# Tuning a minibinder against L-2-amino-thiazoline-4-carboxylic acid hydrolase

The binder covers a mostly helical surface of this bacterial hydrolase: a hydrophobic strip bordered by charged residues, with the target's N-terminal loop at one end. The structures and binding changes described here are a computational model's predictions, not experimental observations.

Target sequence: MPTSILDATKIQSRIVIPIVKALEKELGRERAHHIVGEAIAQSYVAYRDKLGFEKDQHPRGEGHESGDGPAFPVEREIVEDTDKLFGQNITECAFADYFLSIGEPEIGALMTCGVDFAAEARMRPSWEFQRTQTRMQGAPFCDFRWRKTDSKT

Starting binder, 93 residues: SKKALLEIFRRLLEGLAELFKNIDDYDFDPEDREEYRRKFEAAEKALKEFEESDDDDDEELIIEVLRNLIEIMMYIIEMIEKNAKKKKKKKKK

The predicted pose of the binder on its target:
Amino acid sequence: MPTSILDATKIQSRIVIPIVKALEKELGRERAHHIVGEAIAQSYVAYRDKLGFEKDQHPRGEGHESGDGPAFPVEREIVEDTDKLFGQNITECAFADYFLSIGEPEIGALMTCGVDFAAEARMRPSWEFQRTQTRMQGAPFCDFRWRKTDSKT
Amino acid sequence: SKKALLEIFRRLLEGLAELFKNIDDYDFDPEDREEYRRKFEAAEKALKEFEESDDDDDEELIIEVLRNLIEIMMYIIEMIEKNAKKKKKKKKK
């Protein structure tokens, strides 16, 4: 039963993976992944707009939250936390575990990690967002880094 | 080719329609059902616009079709989660 974000993602992937594979055959892998990734990112941003958000909210709450909604399936280690700098490493990620276990980390990235830059650009335009490695890519952690800029208003 | 892309998109739309039939046994608000129907109409419109275009690999039109189809998928999952919460609350009583 899809009662978690992870379970919902697994259901979505059963639909998305065959479609991406079919598009790879027609368009080539690079172009197919670009097109699918862009469509997913646009859909995610629209969904976040529908839910509403506080623009430029400090990113301290990103990653794992257990309020009234489904638990986000990651574990994090905070490595920096000031008013203008926030850094966290995602050391365990159930999304990455799942997609690696089925041999689809690249499509898994399109569906999950790949939306993060578009989402942050939409939600935190006054923050610079950086991430150079992910668990989905096989790295030991995802290196999320935010820096608030005074020059963006 | 455009014909092959249209076949892929039609398969996705058909798969999403079948998924909706499986959740149709759920007691969803009429407004949610109507919103789902509108998302299908938007996807069908985008697909028709792509089919009728002169450019058979217009990336922006292809993205637009996919975006509409993905939004149907996201909405179906949201409805499933909403109905699961309703069943939990009723069962507790």

The binder lays its first and third helices on this surface. Each variant is compared with the baseline, the best design so far.

## The N-terminal loop and the Arg31 edge

The first variant is F9Y+I80V+E81N. Binder Phe9 grazes target Leu23, Ile80 rests on target Pro2, and Glu81 has no steady partner. The combination is predicted to destabilize the complex strongly. Tyr9 brushes target Ile35, Val80 loses contact, and Asn81 hydrogen-bonds to target Thr3. At the far end, hydrogen bonds to target Glu26 and Arg31 disappear, along with one salt bridge to Arg31, which may outweigh the gain.

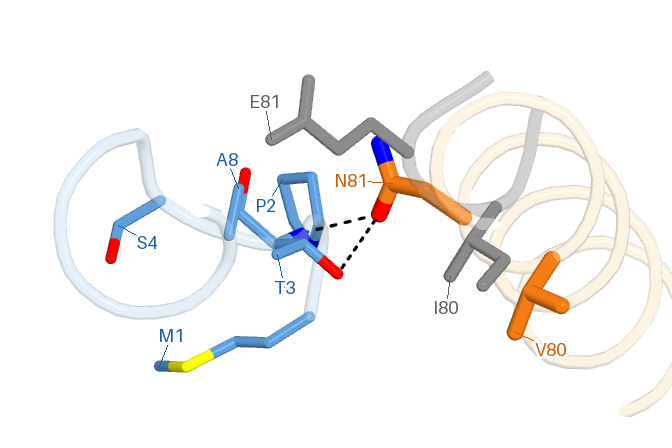
E81N and I80V near target Pro2 and Thr3, with old side chains gray, new ones orange and target residues blue. Here and below, any dashes link polar atoms that lie close in one sampled model; the text counts only contacts that most of the models share.

In D57L+I80E, binder Ile80 changes along with Asp57, which holds target Arg31 through a salt bridge and a backbone hydrogen bond. This is predicted to destabilize the complex. Leu57 moves onto target Leu27, Glu80 finds no partner, and the pose shifts, loosening the first helix. Leucine cannot pair with arginine's charge, a plausible contributor.

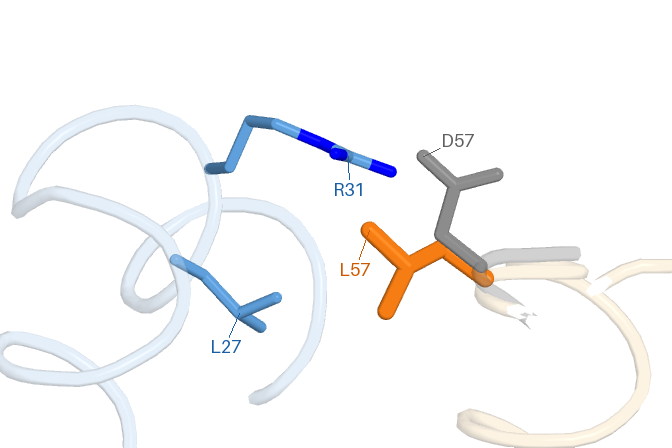
D57L beside target Leu27 and Arg31.

L12I+I80Y+E81L alters binder Leu12, which lies against target Ile19, plus the Ile80 contact with Pro2 and the unengaged Glu81. The prediction is a less stable complex. Ile12 keeps its partner, while Tyr80 and Leu81 reach target Met1 and Pro2. These loop contacts may not make up for binder Ile8 leaving Ile19 and Glu59 losing its salt bridge to Arg31.

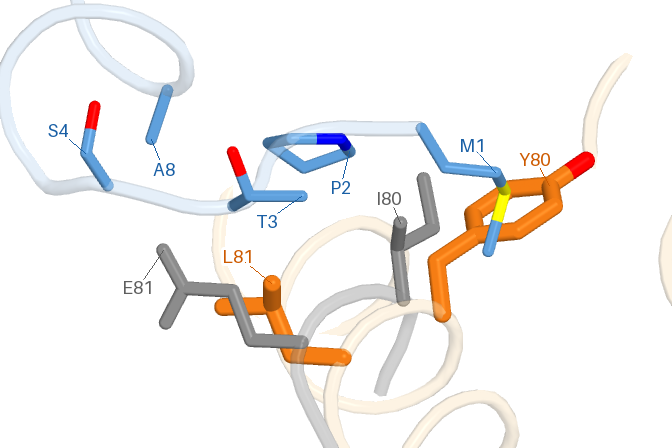
I80Y and E81L near target Met1, Pro2 and Thr3.

## Along the third helix

Binder Ile63 sits on target Ile35, Glu38 and Ala39, and Met73 on target Gln12 and Val16. Changing both, I63N+M73S, is predicted to destabilize the complex severely. No reliable pose emerges. Small polar side chains probably cover these largely nonpolar patches poorly, though the two effects cannot be separated.

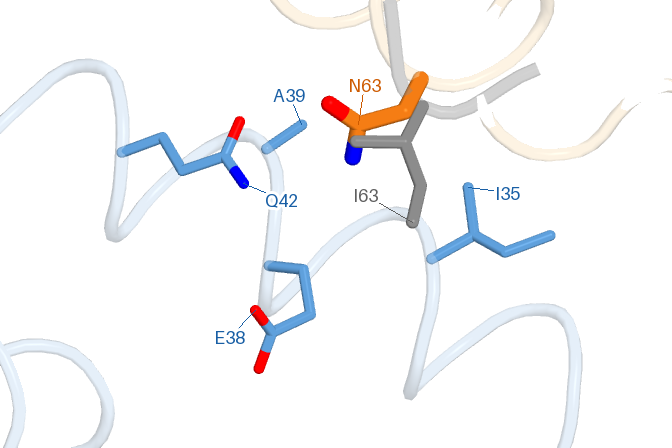
I63N with target Ile35, Glu38, Ala39 and Gln42.

K39L+I77V changes binder Lys39, which has no lasting target contact, and Ile77, which leans on target Gln12. The pair is predicted to stabilize the complex and becomes the baseline. Val77 now meets target Pro2 and Ala8, and binder Ile80 adds target Met1. The smaller valine may seat this end of the helix better. Leu39 stays off the target, but could help indirectly through the binder's fold.

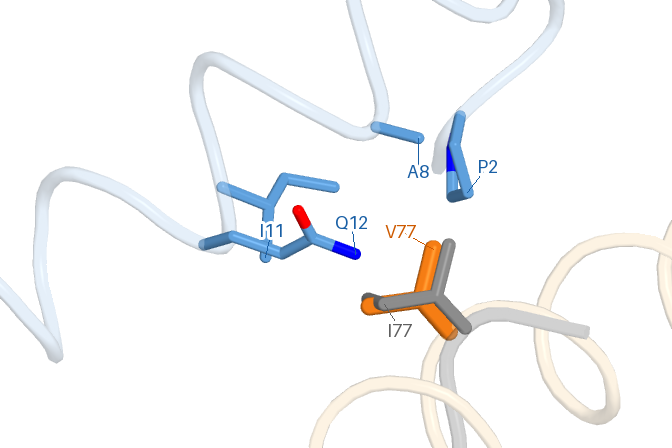
I77V among target Pro2, Ala8, Ile11 and Gln12.

## The interface's margins

E35Y+K88E replaces binder Glu35, which forms a salt bridge with target Lys50, and Lys88, which touches nothing steadily. Predicted stability is about unchanged, so the baseline stays. Tyr35 lies against Lys50, Glu88 remains free, and some contacts with the target's N-terminal loop drop away. Ring packing along the lysine may substitute for the charge pair.

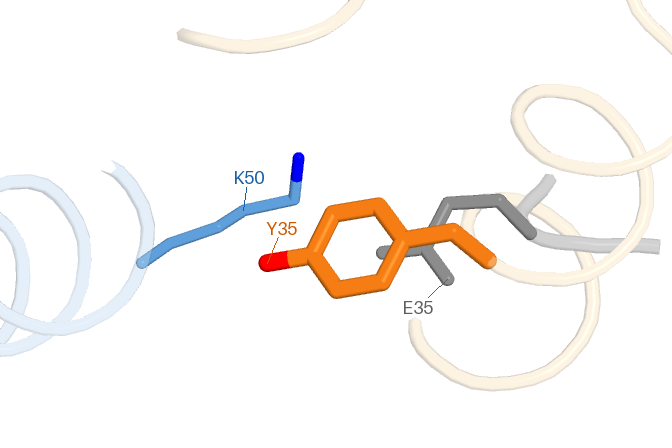
E35Y next to target Lys50.

Next comes L12M+L16P+D57S. Binder Leu12 contacts target Ile19, Leu16 skims target Ile15, and Asp57 pairs with Arg31. A large destabilization of the complex is predicted. Met12 keeps Ile19, Pro16 makes no contact, and Ser57 retains the backbone hydrogen bond without the salt bridge. Proline probably disrupts the first helix, and the missing charge may add to the cost.

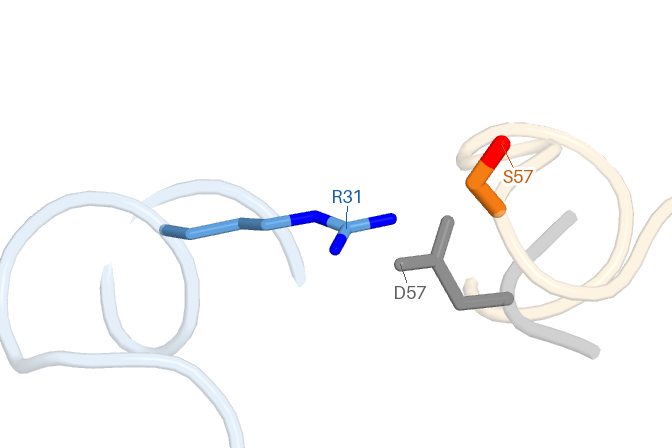
D57S beside target Arg31.

## Facing the Ile35 to Tyr47 helix

Binder Ile62 packs against target Ile35, while Arg67 lies on target Gln42 and Ser43, with a backbone hydrogen bond to the serine. I62N+R67Y is predicted to destabilize the complex sharply. The model cannot place the binder with confidence. Losing hydrophobic cover on Ile35, swapping a flexible chain for a rigid ring, or both could be responsible.

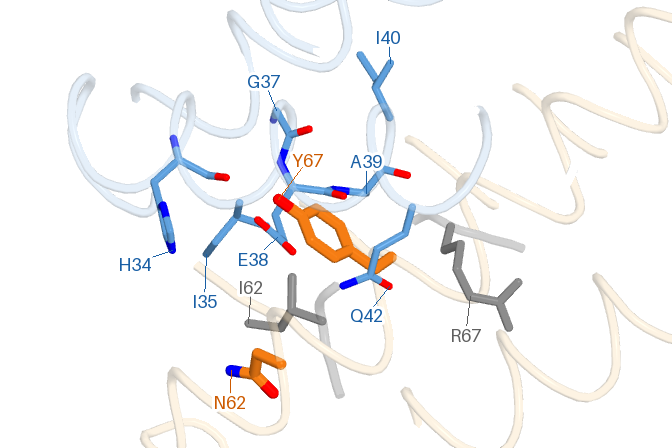
R67Y and I62N near target Ile35, Ala39 and Gln42, with the variant laid onto the earlier design's pose.

L5V+A42E+M74R involves binder Leu5, on target Glu26 and Leu27; Ala42, with no regular partner; and Met74, on target Tyr47. The complex is predicted to be about as stable as before, and the baseline stands. Val5 keeps only Leu27, Glu42 makes no contact, and Arg74 hydrogen-bonds to target Ser43 while binder Arg67 loses its own bond there. The gains and losses seem to cancel.

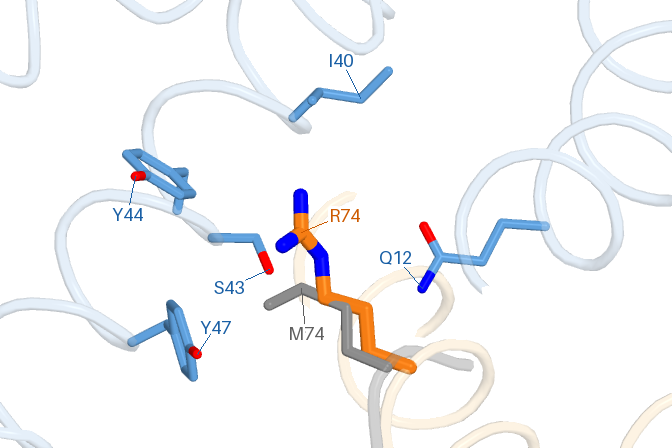
M74R near target Ser43 and Tyr47, in L5V+A42E+M74R.

E59L+M74R again replaces the methionine on Tyr47, now alongside binder Glu59, which hydrogen-bonds to target His34 and rests on Ile35. This variant is predicted to destabilize the complex. Arg74 again bonds to Ser43, but Leu59 only grazes target Arg31 and Ile35. Since the previous variant tolerates M74R, the lost glutamate is the likelier cause, although the accompanying mutations differ.

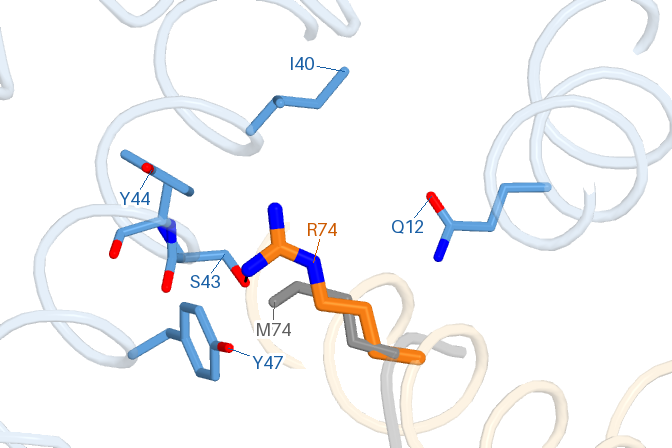
M74R near target Ser43 and Tyr47, in E59L+M74R.

I63L+L66R changes binder Ile63, on target Ile35, Glu38 and Ala39, and Leu66, on target Leu23. The predicted result is a far less stable complex, with no dependable pose. Arginine would bring a charge into the hydrophobic strip, which looks more disruptive than exchanging isoleucine for leucine, but neither is tested alone.

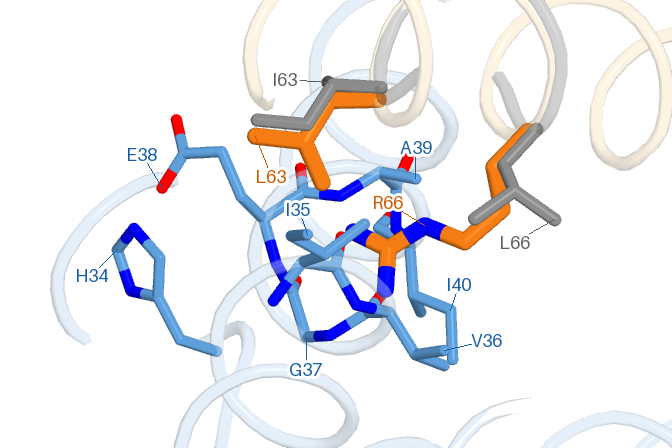
L66R and I63L near target Ile35, Val36 and Ala39, with the variant laid onto the earlier design's pose.

## Across both contact helices

In A4T+L12H+I80T, the original binder residues touch target Glu26 (Ala4), Ile19 (Leu12), and Met1 and Pro2 (Ile80). Together the mutations are predicted to destabilize the complex greatly. Thr4 keeps Glu26, His12 spreads over target Ile15, Pro18 and Ile19, and Thr80 moves to target Thr3 and Ser4. Packing on target Leu23, Leu27 and Ile35 is reduced, perhaps because the polar histidine ring fits poorly between the helices.

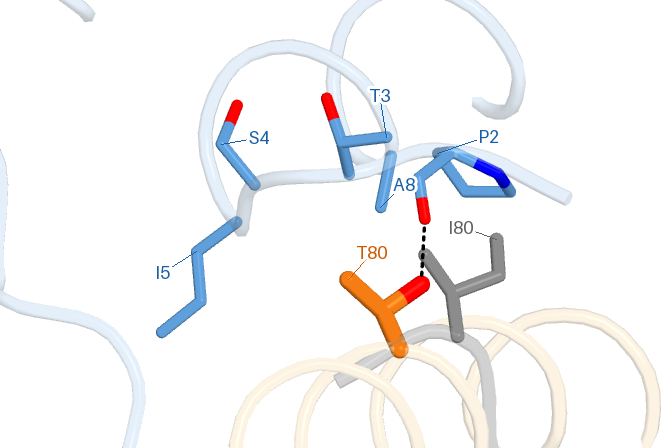
I80T near target Pro2, Thr3 and Ser4, with the old binder laid onto the new pose.

R67K+E71M+I80Q changes binder Arg67, on target Gln42 and Ser43; Glu71, which only skims target Ser43 and Ala46; and Ile80, on Met1 and Pro2. This set is predicted to stabilize the complex and is carried forward. Lys67 packs on target Ala39 and Gln42 and keeps the backbone bond to Ser43. Met71 settles onto Ser43 and Ala46, while Gln80 just brushes target Ile11. Methionine plausibly suits these small, uncharged residues better than glutamate, though the credit belongs to the trio.

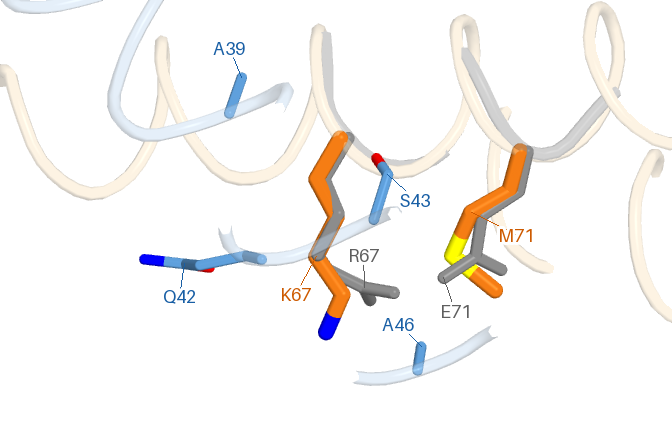
R67K and E71M against target Ala39, Gln42, Ser43 and Ala46.

L5I+M73F replaces binder Leu5, on target Glu26 and Leu27, and Met73, on target Gln12, Ile15 and Val16. Here the model predicts strong destabilization of the complex. Ile5 keeps both partners, but Phe73 misses Val16. The pose shifts, and binder Leu66 and Val77 leave target Leu23 and Ala8. The rigid ring may not fit where methionine can bend.

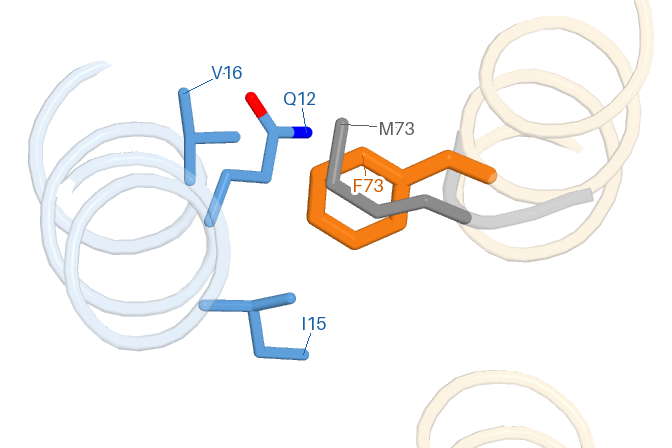
M73F beside target Gln12, Ile15 and Val16.

E35D+L66E alters binder Glu35, paired with target Lys50, and Leu66, on target Leu23. It is predicted to leave the complex much less stable. The shorter Asp35 loses Lys50, and Glu66 barely reaches target Ile19 and Ala39. Losing that salt bridge is tolerated in the tyrosine variant, so a charge in the hydrophobic strip is the stronger suspect.

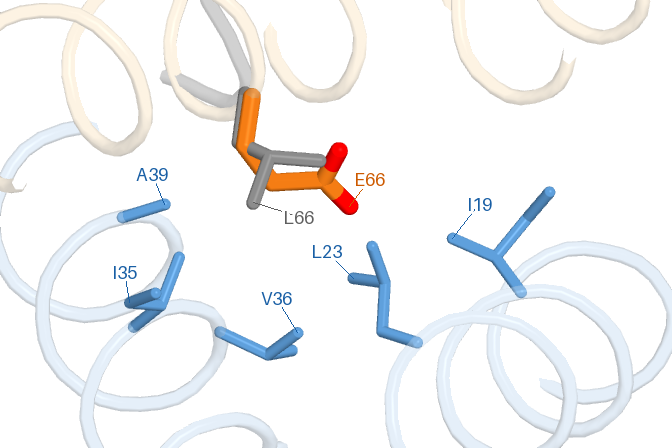
L66E among target Ile19, Leu23, Ile35, Val36 and Ala39.

## The resulting interface

The best design carries K39L+R67K+E71M+I77V+I80Q and is predicted to form a more stable complex than the starting binder, with a confidently modelled interface.

Final sequence: SKKALLEIFRRLLEGLAELFKNIDDYDFDPEDREEYRRLFEAAEKALKEFEESDDDDDEELIIEVLKNLIMIMMYIVEMQEKNAKKKKKKKKK

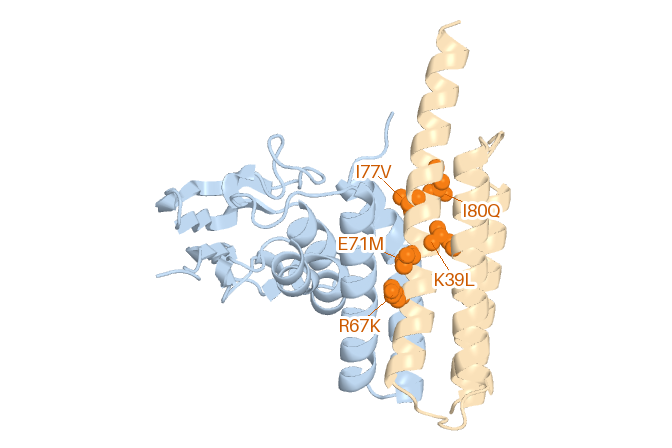
The final complex, target pale blue and binder pale orange, with side chains that differ from the start as orange spheres.

The predictions favor a hydrophobic center: binder Leu12 on target Ile19, Leu66 on Leu23, Ile62 and Ile63 around Ile35, Ile70 on Ala39 and Ile40, and flexible Met73 against Val16. At the edge, they favor acidic binder residues at 57 and 59, facing target Arg31 and His34. Binder Lys67 and Met71 suit the stretch from target Ala39 to Ala46, and a compact Val77 suits Ala8. Binder positions 35 and 74 appear more forgiving, and contact from position 80 to the target's N-terminal loop seems dispensable.

Because every variant combines mutations, these single-position preferences are inferences. They argue against charge at binder position 66, small polar residues at 62, 63 or 73, histidine at 12, an aromatic ring at 73, and proline within the first helix.